# Mutating an antibody Fv against an ArsR/SmtB family transcription factor

The target is an ArsR/SmtB family transcription factor from Halobacteria.

Target sequence: MAQTHPPQRPDKTRAGPEETIQATELVALLDDEHAREIITAISEEAKAAREIVTECNSSRPTVYRRLNRLQEAGLVTTAMRYDSDGHHCKTFRLRYDSASIRLGADGLCCTVEASDS

Starting Fv, numbered sequentially along each chain: VH: DVQLQESGPSLVKPSQTLSLTCSVTGDSITDGFWSWIRKFPGNRLEYMGYVDDPDNPFYNPSLKSRISITRDTSKNQYYLDLNSVTTEDTATYYCANDDLDYWGQGTLVTVSA VL: DIVLTQSPATLSVTPGNSVSLSCRASQSVSDDLHWYQQKSHESPRLLIKYISERVSGIPSRFSGSGSGTDFTLSINSVETEDFGMYFCQQDYKKNMTFGGGTKLEIK

Computed backbone of the complex, before any changes:
């Protein structure tokens, strides 16, 4: 399976080591067992979706759906990996090391800390 | 335009192996998972399993000792082998892609002496 | 395995009336719940994916709702072409499962 020539750049929406994300969106994502399995699978290194599926008790469509949600929420970013056969494959990595949720008069607020931006 | 088509025998004797072929056009079987599903008389559907690319199949635990799903990428085909069949394996067999949004037409296999 | 229990088993309806078909999962499947139609002598046809996302080409009279363990397929103003079997299906786990089906038939 061949992909485009240049590797994809890191997600340009990164703003630095600490950012704000919708707290209810984050809580909903992390409440999902398979989203947490994905986070664990890519916690130490970026992986292709097929590699992630082997580490999860999820179907492939479920893994892709969760990866899309995590990417749309800004928790996961992508890059291209060049394999030895001349094919590119898309890999997924965590964008942040940690998230903090604050309870207050304005409701829930979430901040995230980038791992290496 | 992904199209899948099942082929194989319509009648198999008990204790034999049921072997079916799914021919795929419009997509490469090296991409994603490729599934077998069957429908019993009485309209019960059973997911049987899939094969993927790194040859890491999944089999329904109820079938695990009897089922094999393999592929031939040069022919763009994948296969179901179900060993030691009984009359309870009489069903319509479907191949489908991993999202289960493209299905073959189905092939009725009757297991009978 | 995740058991999907559909009710009713058979639903008789006069064309033009609206119906709801129920699917209950034995444990949460998040939003990984899909609906299929199967008419006589045809392959299953995907109608709704991820609870409520209608597949392209499916008429707007079909809609899905629910969350977690309780899901509903609604058909507003049933047409004669809608009679047949309806199945829910989960792919939250690798061992995907289907509900037992609801037969929609003319009253």
């Amino acid at each position: 399976m061949a992909q485009t020539h240049p590797p994809q750049r890191p997600d340009k929406t990164r703003a630095g080591p600490e950012e704000t994300i919708q707290a209810t969106e984050l809580v909903a994502l992390l409440d999902d067992e398979h989203a947490r399995e994905i986070i664990t699978a890519i916690s130490e290194e970026a992986k292709a979706a097929r590699e992630i599926v082997t580490e999860c008790n999820s179907s492939r469509p479920t893994v892709y759906r969760r990866l899309n949600r995590l990417q749309e929420a800004g928790l996961v970013t992508t890059a291209m990996r060049y394999d030895s056969d001349g094919h590119h494959c898309k890999t997924f990595r965590l964008r942040y090391d940690s998230a903090s949720i604050r309870l207050g008069a304005d409701g829930l607020c979430c901040t995230v800390e980038a791992s290496d931006s | 335009d992904v199209q899948l088509q099942e082929s194989g025998p319509s009648l198999v004797k008990p204790s034999q192996t049921l072997s079916l072929t799914c021919s795929v056009t419009g997509d490469s079987i090296t991409d994603g998972f490729w599934s077998w599903i069957r429908k019993f008389p009485g309209n019960r559907l059973e997911y049987m399993g899939y094969v993927d690319d790194p040859d890491n199949p999944f089999y329904n635990p109820s079938l695990k000792s009897r089922i094999s799903i393999t592929r031939d990428t040069s022919k763009n085909q994948y296969y179901l082998d179900l060993n030691s069949v009984t009359t309870e394996d009489t069903a319509t067999y479907y191949c489908a892609n991993d999202d289960l949004d493209y299905w073959g037409q189905g092939t009725l296999v009757t297991v009978s002496a | 395995d995740i058991v999907l229990t559909q009710s009713p088993a058979t639903l008789s309806v006069t064309p033009g009336n609206s119906v709801s078909l129920s699917c209950r999962a034995s444990q949460s499947v998040s939003d990984d719940l899909h609906w299929y139609q199967q008419k006589s002598h045809e392959s299953p046809r995907l109608l709704i994916k991820y609870i409520s996302e209608r597949v392209s080409g499916i008429p707007s009279r079909f809609s899905g709702s629910g969350s977690g363990t309780d899901f509903t397929l609604s058909i507003n103003s049933v047409e004669t072409e809608d009679f047949g079997m309806y199945f829910c299906q989960q792919d939250y786990k690798k061992n995907m499962t289907f509900g037992g089906g609801t037969k929609l038939e003319i009253k």

All structures and binding outcomes here are computed predictions, and none comes from an experiment.

## Round 1

Q: What does VH T30K do in CDR-H1?

A: It is predicted to be harmful and is dropped. The threonine has no stable contact with the target, yet with lysine the complex cannot be modelled confidently. Added positive charge may suit this arginine-rich site poorly, though no contact shows that.

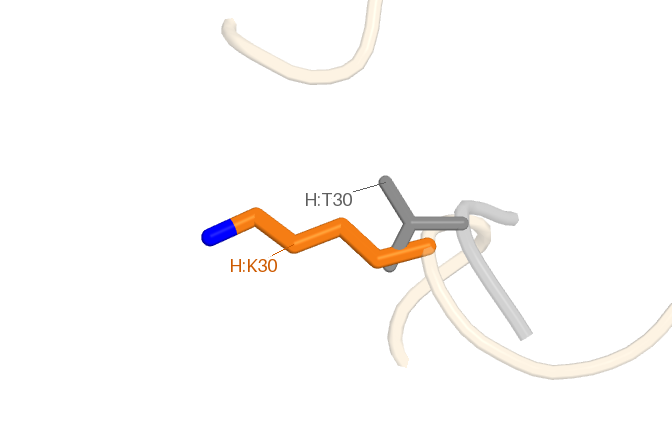
VH T30K, with the old side chain gray and the new one orange; target residues, otherwise blue, are too distant to appear. Throughout, dashed lines are the polar contacts of just the one model drawn; some don't hold up in repeat predictions, and the text doesn't count them.

## Round 2

Q: How does the neighboring mutation VH D31N fare?

A: The calculation disfavors it, so aspartate stays. VH D31 has no lasting target partner, but its neutral amide counterpart leaves the binding pose uncertain. A longer-range attraction to the target's arginines may be lost.

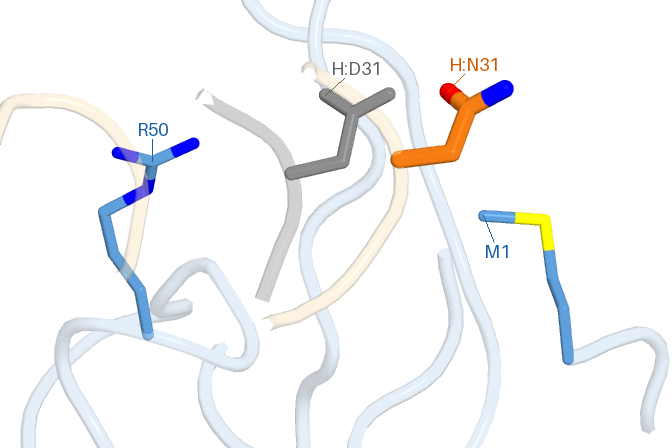
VH D31N with target M1 and R50.

## Round 3

Q: What happens with VL S30Y in CDR-L1?

A: The mutant is predicted to bind worse and is set aside. Serine only grazes target D32, R66 and R69, and tyrosine yields no reliable pose. The ring may be too bulky for this spot.

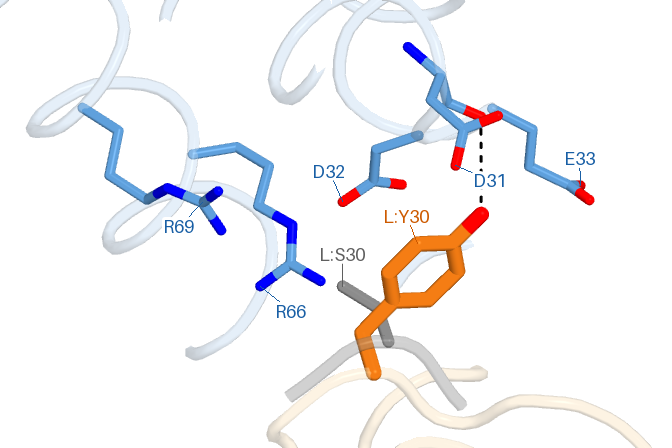
VL S30Y with target D31, D32, E33, R66 and R69.

## Round 4

Q: What comes of VL K93Y in CDR-L3?

A: It is predicted to be helpful and enters the working design. Lysine forms a salt bridge with target E33, whereas tyrosine hydrogen-bonds to E33 and rests against target H34. Next door, VL Y92 gains a hydrogen bond to target D32. The ring probably adds packing surface while its hydroxyl preserves a polar link.

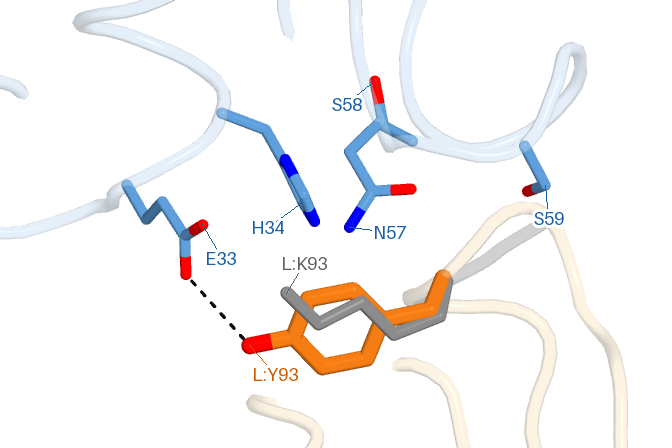
VL K93Y with target E33, H34 and N57 to S59.

## Round 5

Q: How does the working design respond to VL D32V in CDR-L1?

A: Predicted binding is far worse, and the mutation is rejected. Aspartate hydrogen-bonds to target T62 and forms a salt bridge with target R66. Valine's nonpolar side chain can do neither, which likely explains why the Fv is no longer placed with confidence.

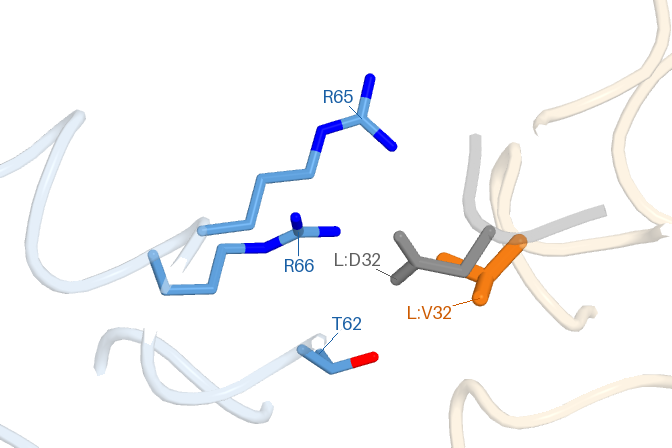
VL D32V with target T62, R65 and R66.

## Round 6

Q: What is the effect of VH D52Y in CDR-H2?

A: The calculation favors it, and it is carried forward. The aspartate's salt bridge to target R60 gives way to a tyrosine that hydrogen-bonds to target R50 and lies against R50 and T54. Meanwhile, VH D99 picks up a salt bridge with R60. The Fv thus seems to gain packing while still balancing that arginine's charge.

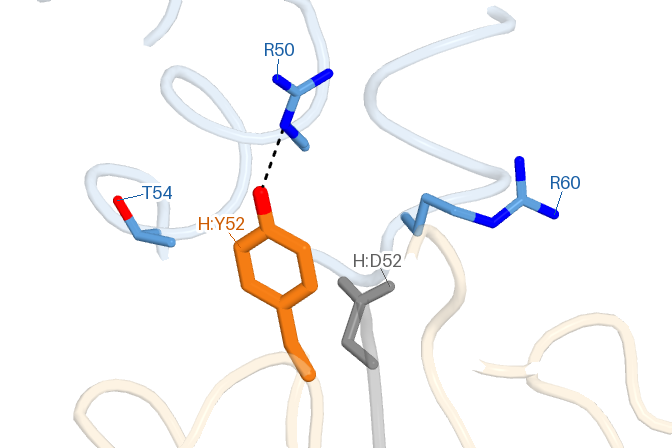
VH D52Y with target R50, T54 and R60.

## Round 7

Q: What about threonine in CDR-L1, as VL D32T?

A: This is strongly disfavored, and aspartate remains. It touches target T62 and pairs with target R66, while threonine gives no dependable pose. Since threonine fails as valine does, the position probably needs the charge, although their shared branched shape could also hurt.

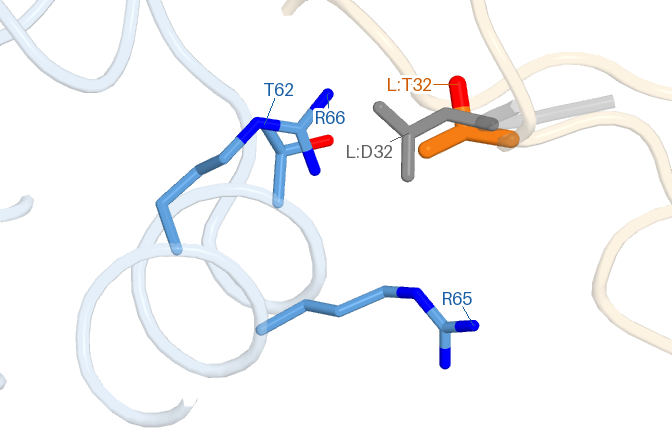
VL D32T with target T62, R65 and R66.

## Round 8

Q: What follows from VL D31E, one residue earlier?

A: It is predicted to be harmless but no better, so it is not adopted. Aspartate forms salt bridges with target R65, R66 and R69. The longer glutamate keeps those to R65 and R69 and leans on R65. Elsewhere, VL D91 gains a hydrogen bond to target T62, and VL Y92 loses one to the backbone of target E33. Either acid appears to serve this arginine cluster.

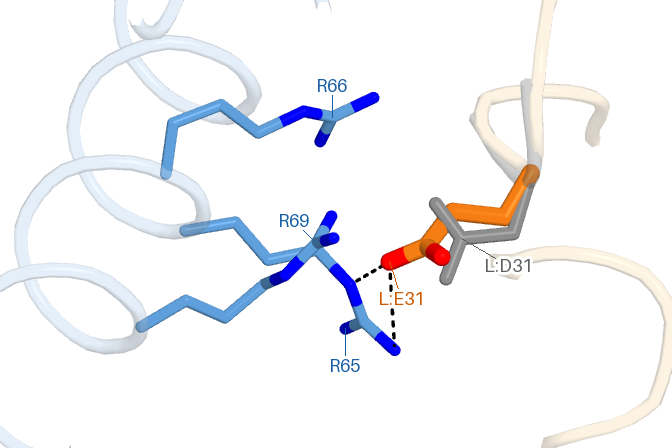
VL D31E with target R65, R66 and R69.

## Round 9

Q: And VL D31T at the same position?

A: This one is predicted to be very harmful and is discarded. Threonine cannot replace the salt bridges to target R65, R66 and R69, and the modelled complex becomes unreliable. Given that glutamate is tolerated, negative charge looks like the requirement.

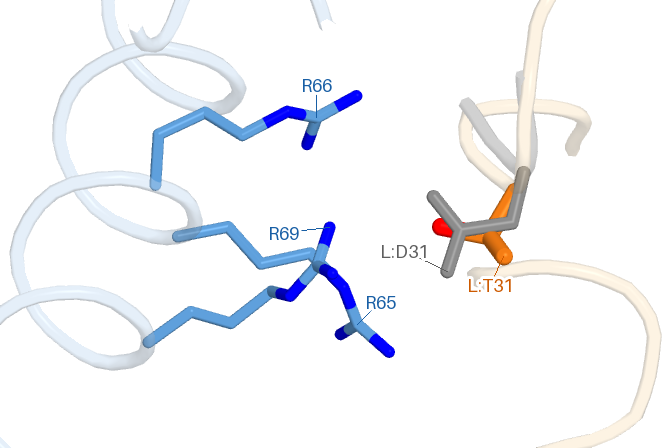
VL D31T with target R65, R66 and R69.

## Round 10

Q: How does VL M96R in CDR-L3 turn out?

A: The mutant is predicted to bind better and becomes the working design. Methionine only brushes target S59, and arginine is similarly light in its contact with target S59 and P61. These contacts do not explain the gain.

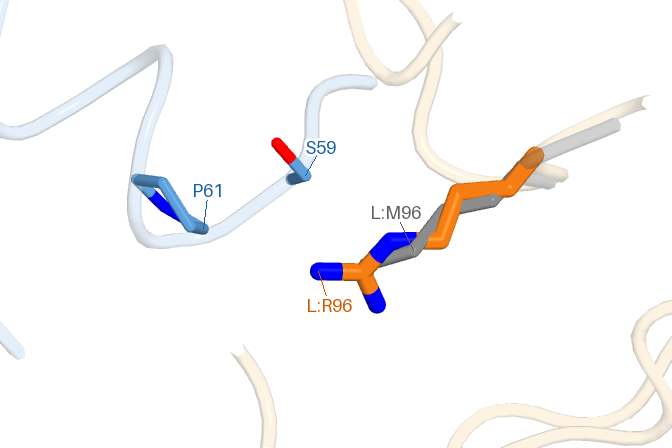
VL M96R with target S59 and P61.

## Round 11

Q: Back in CDR-H1, what does VH D31E do?

A: Predicted binding is about the same, and the mutation is not kept. Aspartate now just reaches target R50, and glutamate extends far enough for a salt bridge. Its benefit may be offset by the cost of desolvating and ordering a flexible side chain. Alongside VH D31N, this suggests that charge matters more than reach here.

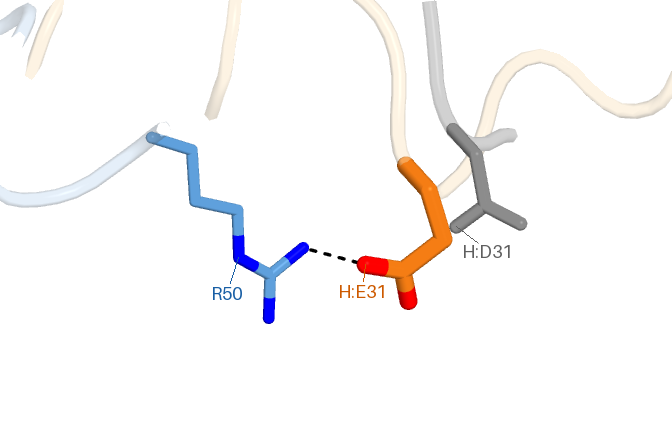
VH D31E with target R50.

## Round 12

Q: What results from VL K94S in CDR-L3?

A: It is disfavored by the calculation, so lysine stays. Lysine hydrogen-bonds to the backbone of target V53 and C56 and lies along target N57 and S58. Serine retains a backbone-to-backbone bond with N57 and adds hydrogen bonds to N57 and the S58 backbone, but loses V53 and C56. It is probably too short to reach those carbonyls at the helix end, where a positive charge is well suited.

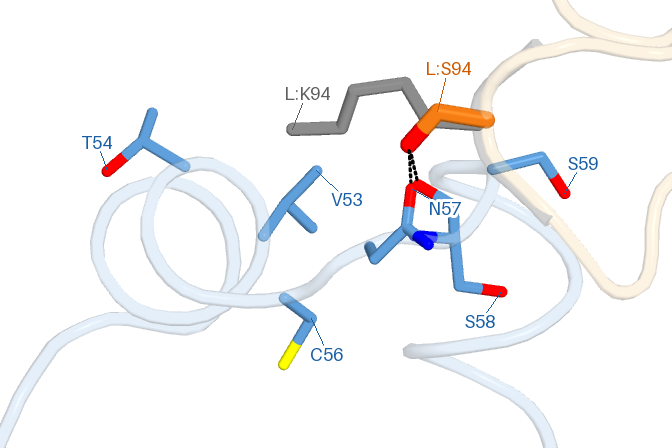
VL K94S with target V53, C56, N57 and S58.

## Round 13

Q: How does VL K94R compare with the working design?

A: The calculation has no real preference, and lysine is retained. Arginine reproduces the contacts with target V53, C56, N57 and S58, supporting the idea that a long, positive side chain is what counts.

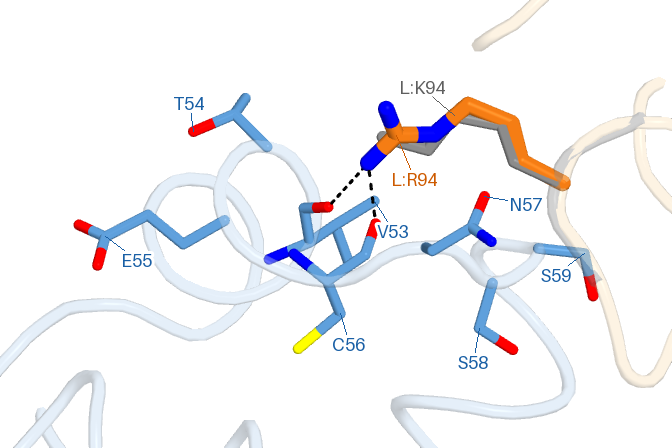
VL K94R with target V53, C56, N57 and S58.

## Round 14

Q: What happens when VH Y52F removes a hydroxyl from CDR-H2?

A: The mutation is predicted to be neutral and is left out. In the current working design, tyrosine simply rests against target R50, and phenylalanine contacts both target R50 and T54. The ring, more than the hydroxyl, seems to be the useful part.

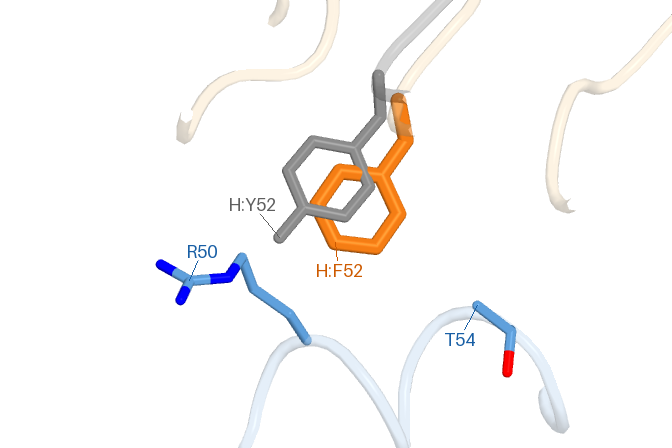
VH Y52F with target R50 and T54.

## Round 15

Q: What does VL Y50G do in CDR-L2?

A: It is predicted to be harmless, with no gain, so tyrosine stays. Glycine gives up the ring's packing against target R65, which trades its salt bridge with VL D31 for bridges with VL D32 and D91. Hydrogen bonds from VL D32 to target T62 and from VL D91 to target S59 also disappear. The new charge pairs may compensate for these losses.

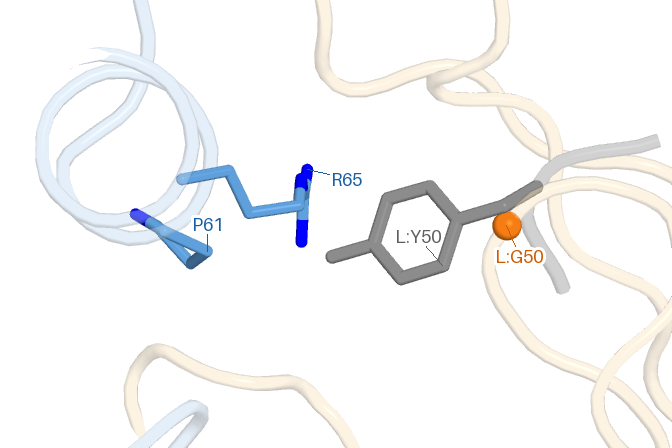
VL Y50G with target P61 and R65.

## The resulting design

The best design carries VL K93Y, VH D52Y and VL M96R. It is predicted to bind far better than the starting Fv, with a confidently modelled interface.

Final sequence: VH: DVQLQESGPSLVKPSQTLSLTCSVTGDSITDGFWSWIRKFPGNRLEYMGYVYDPDNPFYNPSLKSRISITRDTSKNQYYLDLNSVTTEDTATYYCANDDLDYWGQGTLVTVSA VL: DIVLTQSPATLSVTPGNSVSLSCRASQSVSDDLHWYQQKSHESPRLLIKYISERVSGIPSRFSGSGSGTDFTLSINSVETEDFGMYFCQQDYYKNRTFGGGTKLEIK

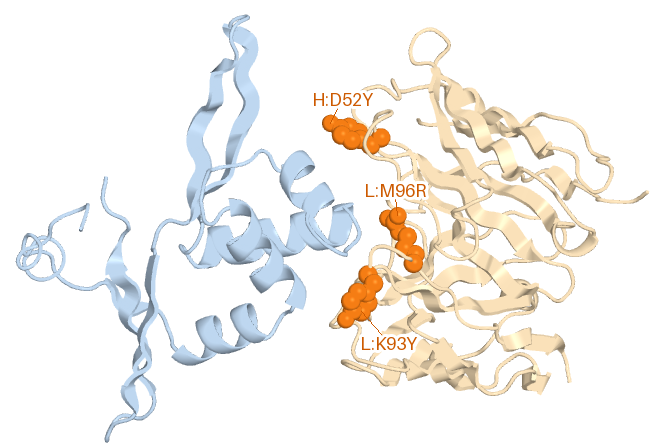
The whole final complex, with the target pale blue, the Fv pale orange and the mutated side chains as orange spheres.

## What this target wants from a binder

Above all, the predictions favor acids facing the target's arginines: aspartate or glutamate at VL 31 for the R65, R66 and R69 cluster, and aspartate at VL 32 for R66. VH D98 and D99 pair with target R60, though neither is tested by mutation.

They also favor an aromatic ring at VH 52 against target R50, tyrosine at VL 93 beside target E33 and H34, and lysine or arginine at VL 94 for the backbone of target V53 and C56. Arginine is preferred to methionine at VL 96 for unclear reasons, while the ring at VL 50 appears dispensable.

The calculation argues most strongly against removing the acid at VL 31 or 32. It also disfavors serine at VL 94, a bulky tyrosine at VL 30, and making VH 30 or 31 more positive.